Target, the glycine cleavage system H protein of Ruthia magnifica: MSEIRDDRQYTQTHEWILDHGDGTYTMGITDHAQALLGDMVFVELPNIDDEVSIEDEFCVVESVKAASGVYAPADLQIIKVNKALDDEPELINYSCYDDGWLVKFKSHSVDDLMNVAVYAQILD

Starting binder, a nanobody: QLQLVESGGGLVQAGGSLRLSCTASGSIGLMGWFRQGPGKEREFVAVIFWRSGTTRYVDSVKGRFTISRDNAKNTLYLQMNSLKSEDTAVYYCAAQSTEDAYALYWGKGTRVTVSS

A model of the two together, with the target as the first chain:
Amino acid sequence: MSEIRDDRQYTQTHEWILDHGDGTYTMGITDHAQALLGDMVFVELPNIDDEVSIEDEFCVVESVKAASGVYAPADLQIIKVNKALDDEPELINYSCYDDGWLVKFKSHSVDDLMNVAVYAQILD
Amino acid sequence: QLQLVESGGGLVQAGGSLRLSCTASGSIGLMGWFRQGPGKEREFVAVIFWRSGTTRYVDSVKGRFTISRDNAKNTLYLQMNSLKSEDTAVYYCAAQSTEDAYALYWGKGTRVTVSS
């Protein structure tokens, strides 16, 4: 049974978005997504200061089973990347909501997000 | 707090159509339809993000059901075409408000029965 945190919001493509309240956000993939993908072997992270348009692919997570693109949930600028994933991509499997975060970014707003209750209802 | 009032359920023959409505009292972030068939668990049908109008459907209804909204009336619709017996269920309107991070608000449901 997938874990879902109640302090953040979720995309239709199984990413979590934590709103820090100051125009900055942290993003990662959900427990559901990491379980579907399996053991992580590689993460292609973007560069700090990259400007990414909504729906553009800016990150790739690769498991033993598959590679999956991560797409921008809004027009955003990357302000930090999780360099620990270069050496330890399995942090996504063990700690997807905490140590396994992907990027921090700034954006004016992020739309089309689901709260915990909505996300839980659409998972099957 | 959101209050949801549904209407439009009824008895219809297979291949027929129905239109469900749900009026909300309050500020909406997202609204959708869920259903519970006889002896089954409640399942997702369709959702619309209120500001953007972006929609998502369960695969079994794609091409047959259309979710829409009227911003001025604060009203959600579900147009159900080409109805099948497996669409028989109580249909629930649900909403996420812009003001509540945790809650999914539910209507009382409206029954749809598809007969052959």

The target site combines loop and strand residues D6 to Q9 and Q12, a loop spanning S109 to N115, and a helix bearing A117, V118, Q121 and I122. Numbering is sequential along each chain and follows no antibody scheme. All structures and binding changes here are computational predictions, not observations. Each trial is compared with the reference, the best design so far.

Trial 1. Binder F49 rests against target Q12, D112, L113 and M114. True or false: F49Y would favor binding.

Result: False; predicted binding is far weaker, and no reliable complex emerges. Tyrosine adds only a hydroxyl, which suggests this spot lacks the room or a partner for it.

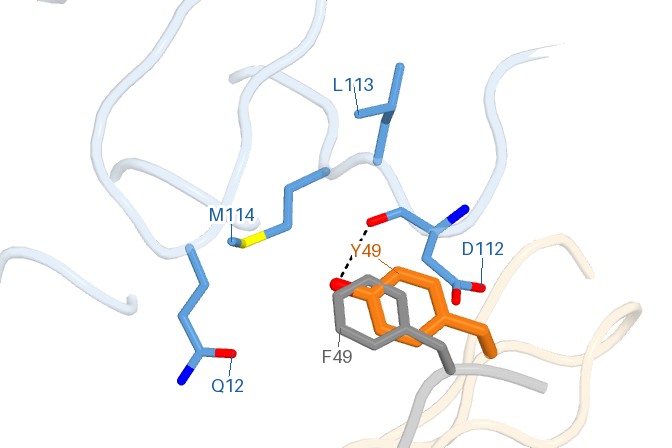
F49Y beside target Q12, D112, L113 and M114, with the old side chain gray, the new one orange and target residues blue. In every panel, a dashed line is a polar contact in that particular model; a bond that most other predictions lack is treated as absent in the text.

Trial 2. Besides F49's contacts, binder L30 touches target V118, and Y102 touches target D6. If we swap in L30I/F49L/Y102G, does the binder hold on any differently?

Result: Yes, it is predicted to lose much of its hold. Its placement becomes uncertain. Losing the ring at 49 may matter, but the three effects cannot be separated.

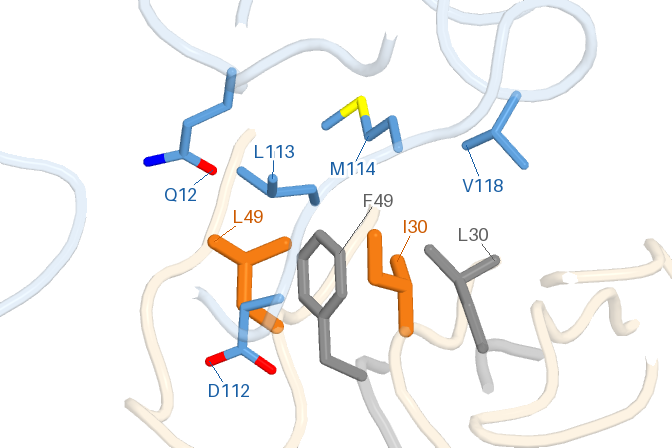
F49L and L30I with target Q12, D112, L113, M114 and V118.

Trial 3. Binder Q96 lies against target N115 and hydrogen-bonds to its backbone. Would one expect Q96N to bind less well than the reference?

Result: Yes, it is expected to bind far less well, with no dependable bound structure. Asparagine keeps the amide but is one carbon shorter, so it may fail to reach the target backbone.

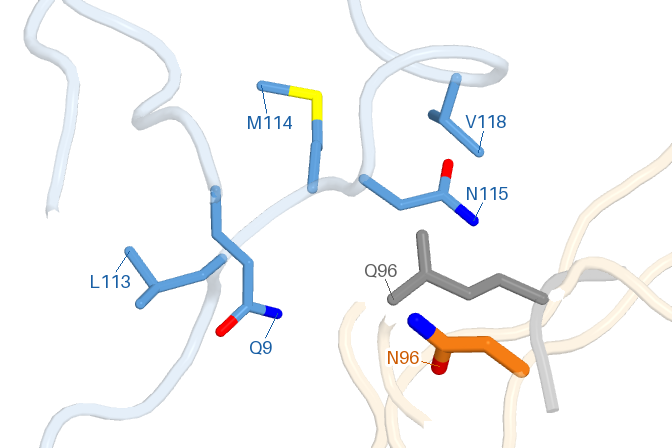
Q96N with target Q9, L113, M114, N115 and V118.

Trial 4. Were the binder to carry Q96H, replacing that same partner of target N115, how would it fare?

Result: Likely far worse than the reference. The model settles on no clear arrangement. Histidine can form hydrogen bonds, but its rigid ring probably cannot place them as glutamine does.

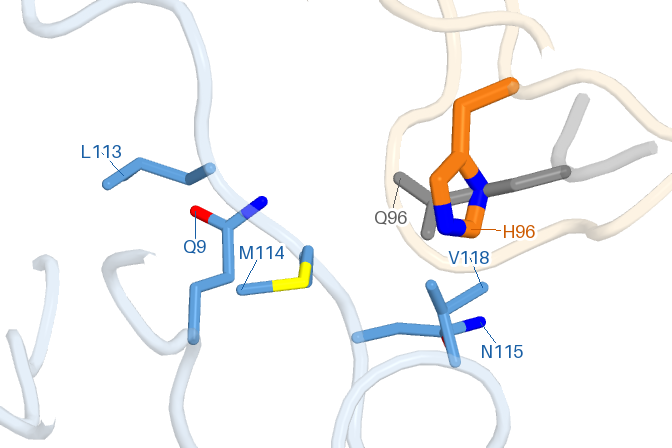
Q96H with target Q9, L113, M114, N115 and V118.

Trial 5. Binder L30 makes a nonpolar contact with target V118. With L30N, would the binder hold on more firmly?

Result: No, far less firmly in the prediction, which yields no trustworthy complex. Asparagine is near leucine in size, but a polar amide plausibly suits the valine surface poorly.

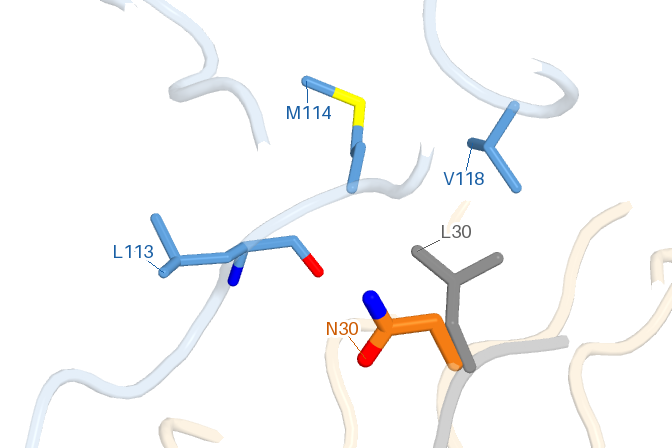
L30N laid onto the earlier design's pose, near target L113, M114 and V118.

Trial 6. The reference is still the starting design, whose Y102 touches target D6. True or false: Y102L would favor binding.

Result: True; predicted binding improves, and this becomes the reference. L102 lies against target D7 and R8, and its backbone hydrogen-bonds to N115, although binder F49 loses touch with target L113. The smaller side chain may let the binder loop sit more snugly.

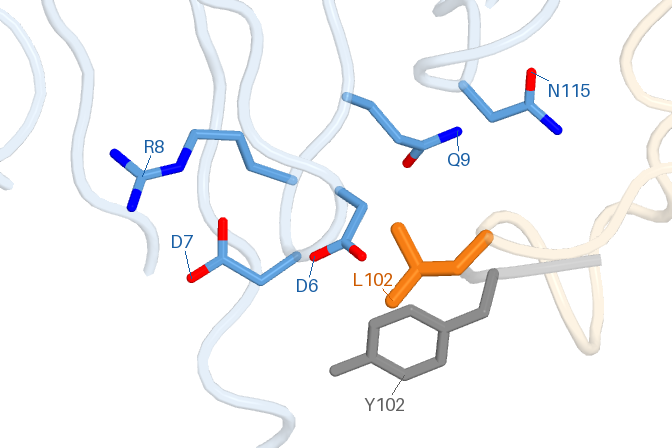
Y102L with target D6 to Q9 and N115, the old binder laid onto the new pose.

Trial 7. Binder L30 touches target V118, S52 hydrogen-bonds to target D112, and R56 leans on target I122. Does swapping in L30P/S52G/R56I change the binder's hold?

Result: Yes, the modelled hold weakens. P30 meets D112 instead of V118, G52 makes no lasting contact, and I56 still reaches I122. Binder R51 trades target D111 for target I54. New contacts, from binder W50's backbone to D112 and binder T54 to Q12, apparently fail to offset the losses.

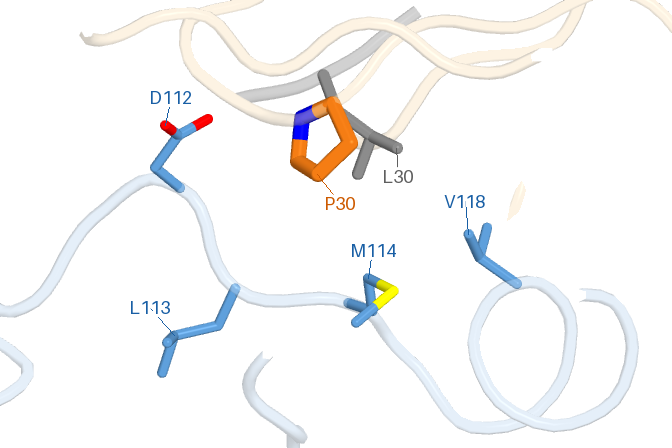
L30P with target D112, L113, M114 and V118.

Trial 8. The same binder positions still engage target V118, D112 and I122 in the reference. Is L30F/S52N/R56V expected to bind less well?

Result: Yes, predicted binding is much weaker. No credible docking remains to inspect. Larger side chains at 30 and 52 may crowd the interface, though no single mutation can be blamed.

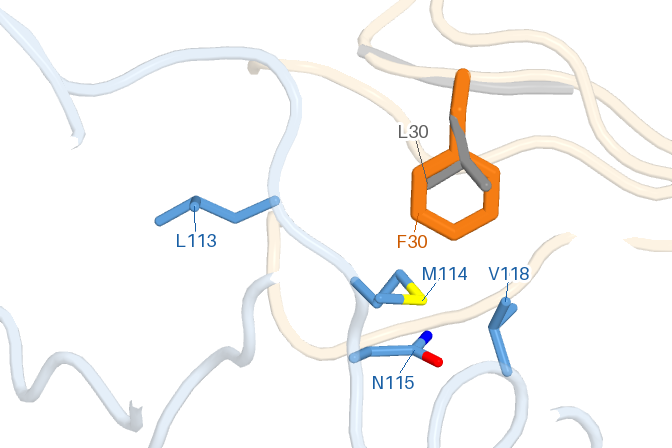
L30F with target L113, M114, N115 and V118.

Trial 9. Binder A101 only grazes target Q9 and N115. Were the binder to carry A101P, how would it fare?

Result: Likely better, and A101P is carried forward. P101 now packs against Q9. Its ring offers more surface and may also stiffen the loop in a shape suited to binding.

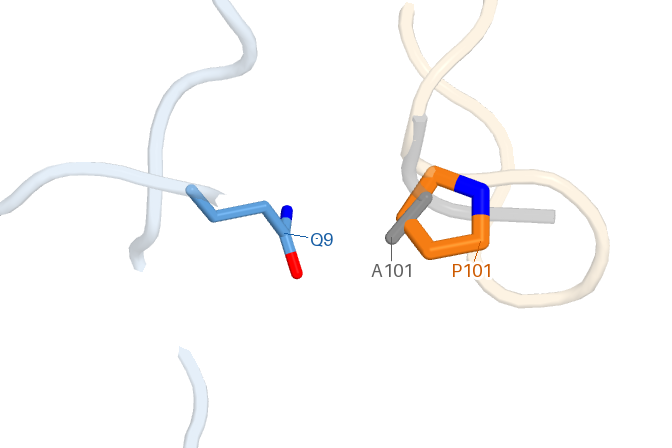
A101P beside target Q9.

Trial 10. Binder L102 contacts target D7 and R8, with a backbone hydrogen bond to N115. Would L102N give a firmer hold?

Result: No, the computed hold is looser. N102 loses those interactions and merely brushes N115, while binder Q96 gains a hydrogen bond to that residue. Although D7 and R8 are charged, packing against their carbon portions seems more useful than offering an amide.

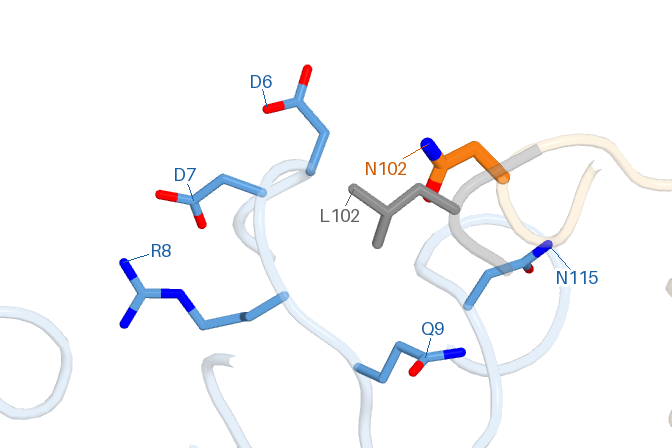
L102N with target D6 to Q9 and N115.

Trial 11. Binder P101 touches target Q9, L102 touches target D7 and R8, and the backbones of L102 and A103 bond to target N115. True or false: P101A/L102F/A103P would favor binding.

Result: False; it is predicted to disfavor binding. All three positions keep their partners, so the contacts do not explain the decline. Moving the proline may alter the loop's preferred shape.

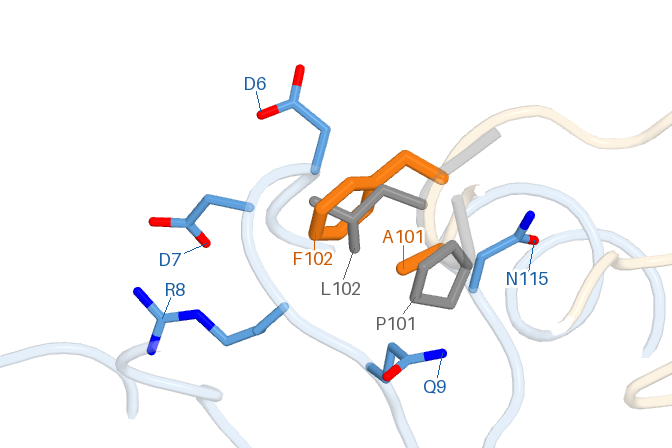
L102F and P101A with target D6 to Q9 and N115.

Trial 12. If we swap in L102F alone, replacing the leucine that lies on target D7 and R8, does the hold change?

Result: Yes, it slackens in the prediction. F102 touches D7, R8 and Q9, but its backbone bond to N115 disappears, as does binder P101's contact with Q9. The bulky ring may displace its neighbor.

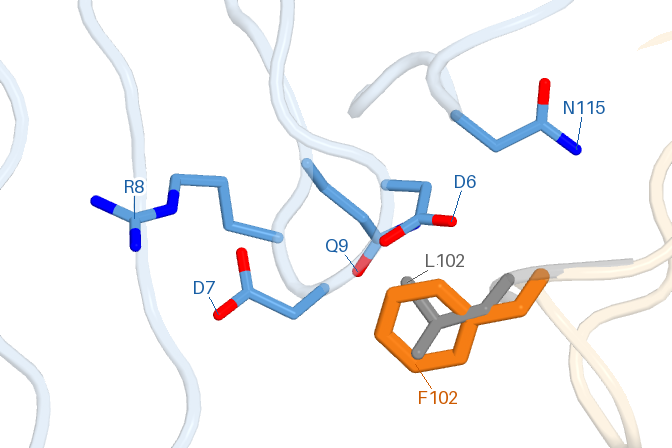
L102F with target D6 to Q9 and N115.

Trial 13. Binder G29 has no consistent partner, T54 skims target Q12, and A103's backbone bonds to target N115. Would one expect G29Q/T54S/A103T to bind less well?

Result: No, better binding is expected, and all three mutations enter the reference. Q29 hydrogen-bonds to target Q9. S54 still skims Q12, T103 only brushes N115, and binder L102 loses its backbone bond to N115. The new glutamine bond is a plausible source of the gain, but this trial does not isolate it.

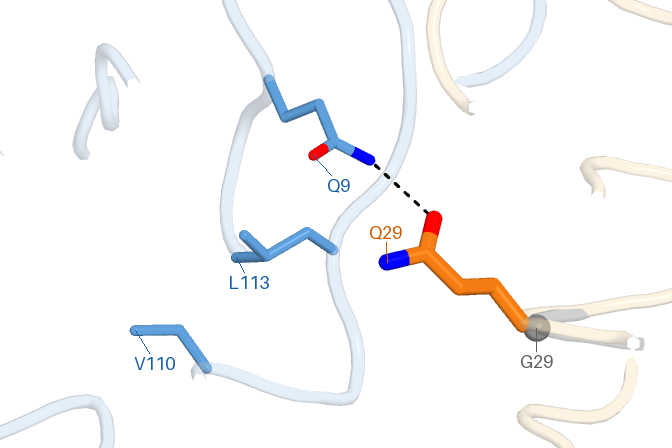
G29Q with target Q9, V110 and L113.

Trial 14. Binder F49 contacts target Q12, D112 and M114. Q96 touches target M114 and N115 and bonds to the backbones of L113 and N115, while P101 touches target Q9 and bonds through its backbone to N115. How would a binder carrying F49K/Q96I/P101S fare?

Result: Likely far worse, with no convincing bound arrangement. An aromatic ring, a hydrogen-bonding amide and a loop constraint vanish together, and any of these losses could contribute.

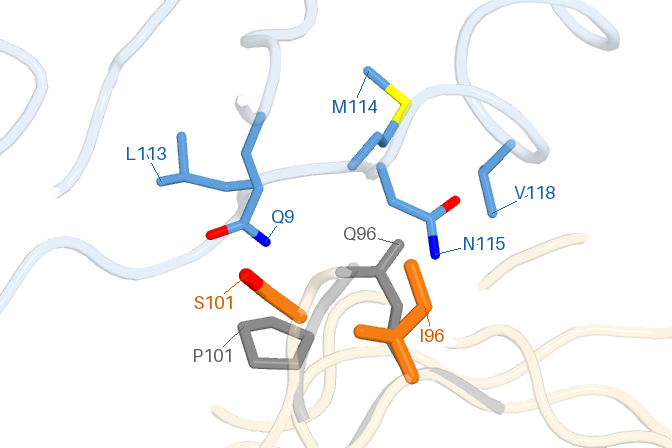
Q96I and P101S laid onto the earlier design's pose, near target Q9, L113, M114, N115 and V118.

Trial 15. Binder R51 forms a salt bridge with target D111, S52 bonds to target D112, and S54 hardly reaches target Q12. With R51K/S52T/S54T, would the binder hold on more firmly?

Result: Yes, a firmer hold is predicted, making this the reference. K51 keeps the salt bridge, T52 adds packing to its bond with D112, and the restored T54 also bonds to D112. Binder Q29 gains a bond to the backbone of target L113, F49 regains L113, and Q96 bonds to target Q9. Branched threonines may orient their hydroxyls better, though the gain belongs to the set.

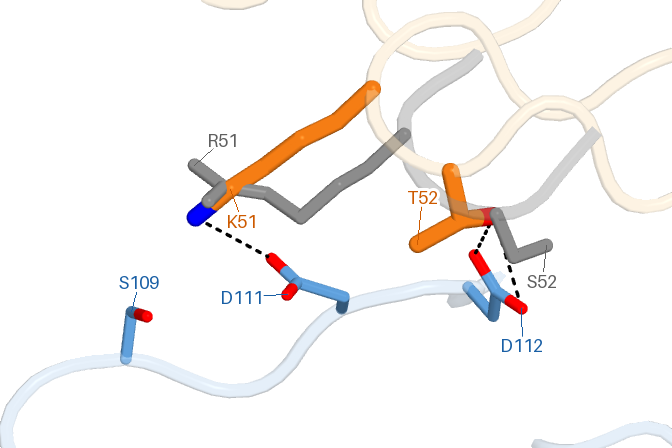
R51K and S52T with target S109, D111 and D112.

Trial 16. Binder Q29 hydrogen-bonds to target Q9 and the backbone of L113. True or false: Q29M would favor binding.

Result: False; predicted binding falls sharply. M29 scarcely meets either partner. Binder F49 loses target L113 and Q96 loses its bond to Q9, although L30 gains target M114. Methionine has similar reach but no amide, suggesting that hydrogen bonding is what this position needs.

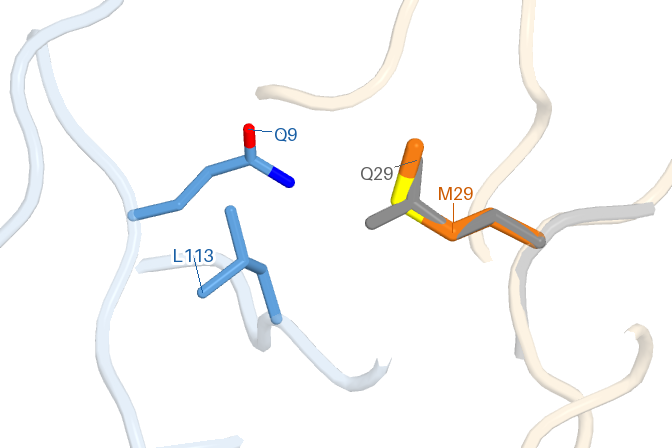
Q29M with target Q9 and L113.

The best design overall comes from trial 15 and is predicted to bind far better than the start. It carries G29Q/R51K/S52T/A101P/Y102L/A103T, and its interface is modelled with confidence.

Final sequence: QLQLVESGGGLVQAGGSLRLSCTASGSIQLMGWFRQGPGKEREFVAVIFWKTGTTRYVDSVKGRFTISRDNAKNTLYLQMNSLKSEDTAVYYCAAQSTEDPLTLYWGKGTRVTVSS

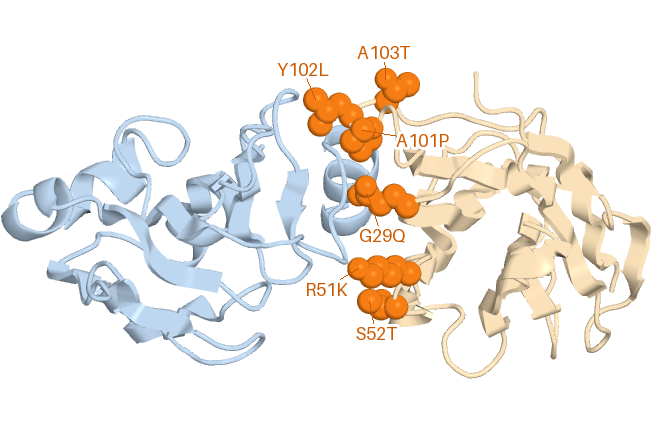
The whole final complex, with the target pale blue, the binder pale orange and side chains that differ from the start as orange spheres.

The predictions favor a binder with glutamines at 29 and 96, whose amides reach target Q9 and the backbones of L113 and N115, and with phenylalanine at 49 against target Q12 and D112 to M114. The target's acidic D111 and D112 are matched by a positive charge at binder 51 and hydroxyls at 52 and 54, with lysine and two threonines favored as a set. Proline at 101 and leucine at 102 suit target D7 to Q9, while that binder loop's backbone bonds to N115. Nonpolar binder L30, F34, F44 and L104, joined by R56, cover the target helix, although F34, F44 and L104 are never varied.

The predictions argue against shortening or replacing the amide at 96, methionine at 29, an added hydroxyl at 49, asparagine in place of leucine at 30 or 102, and an aromatic ring at 102. At these positions, even a similar-looking side chain can lack the reach, shape or polarity that the modelled interface needs.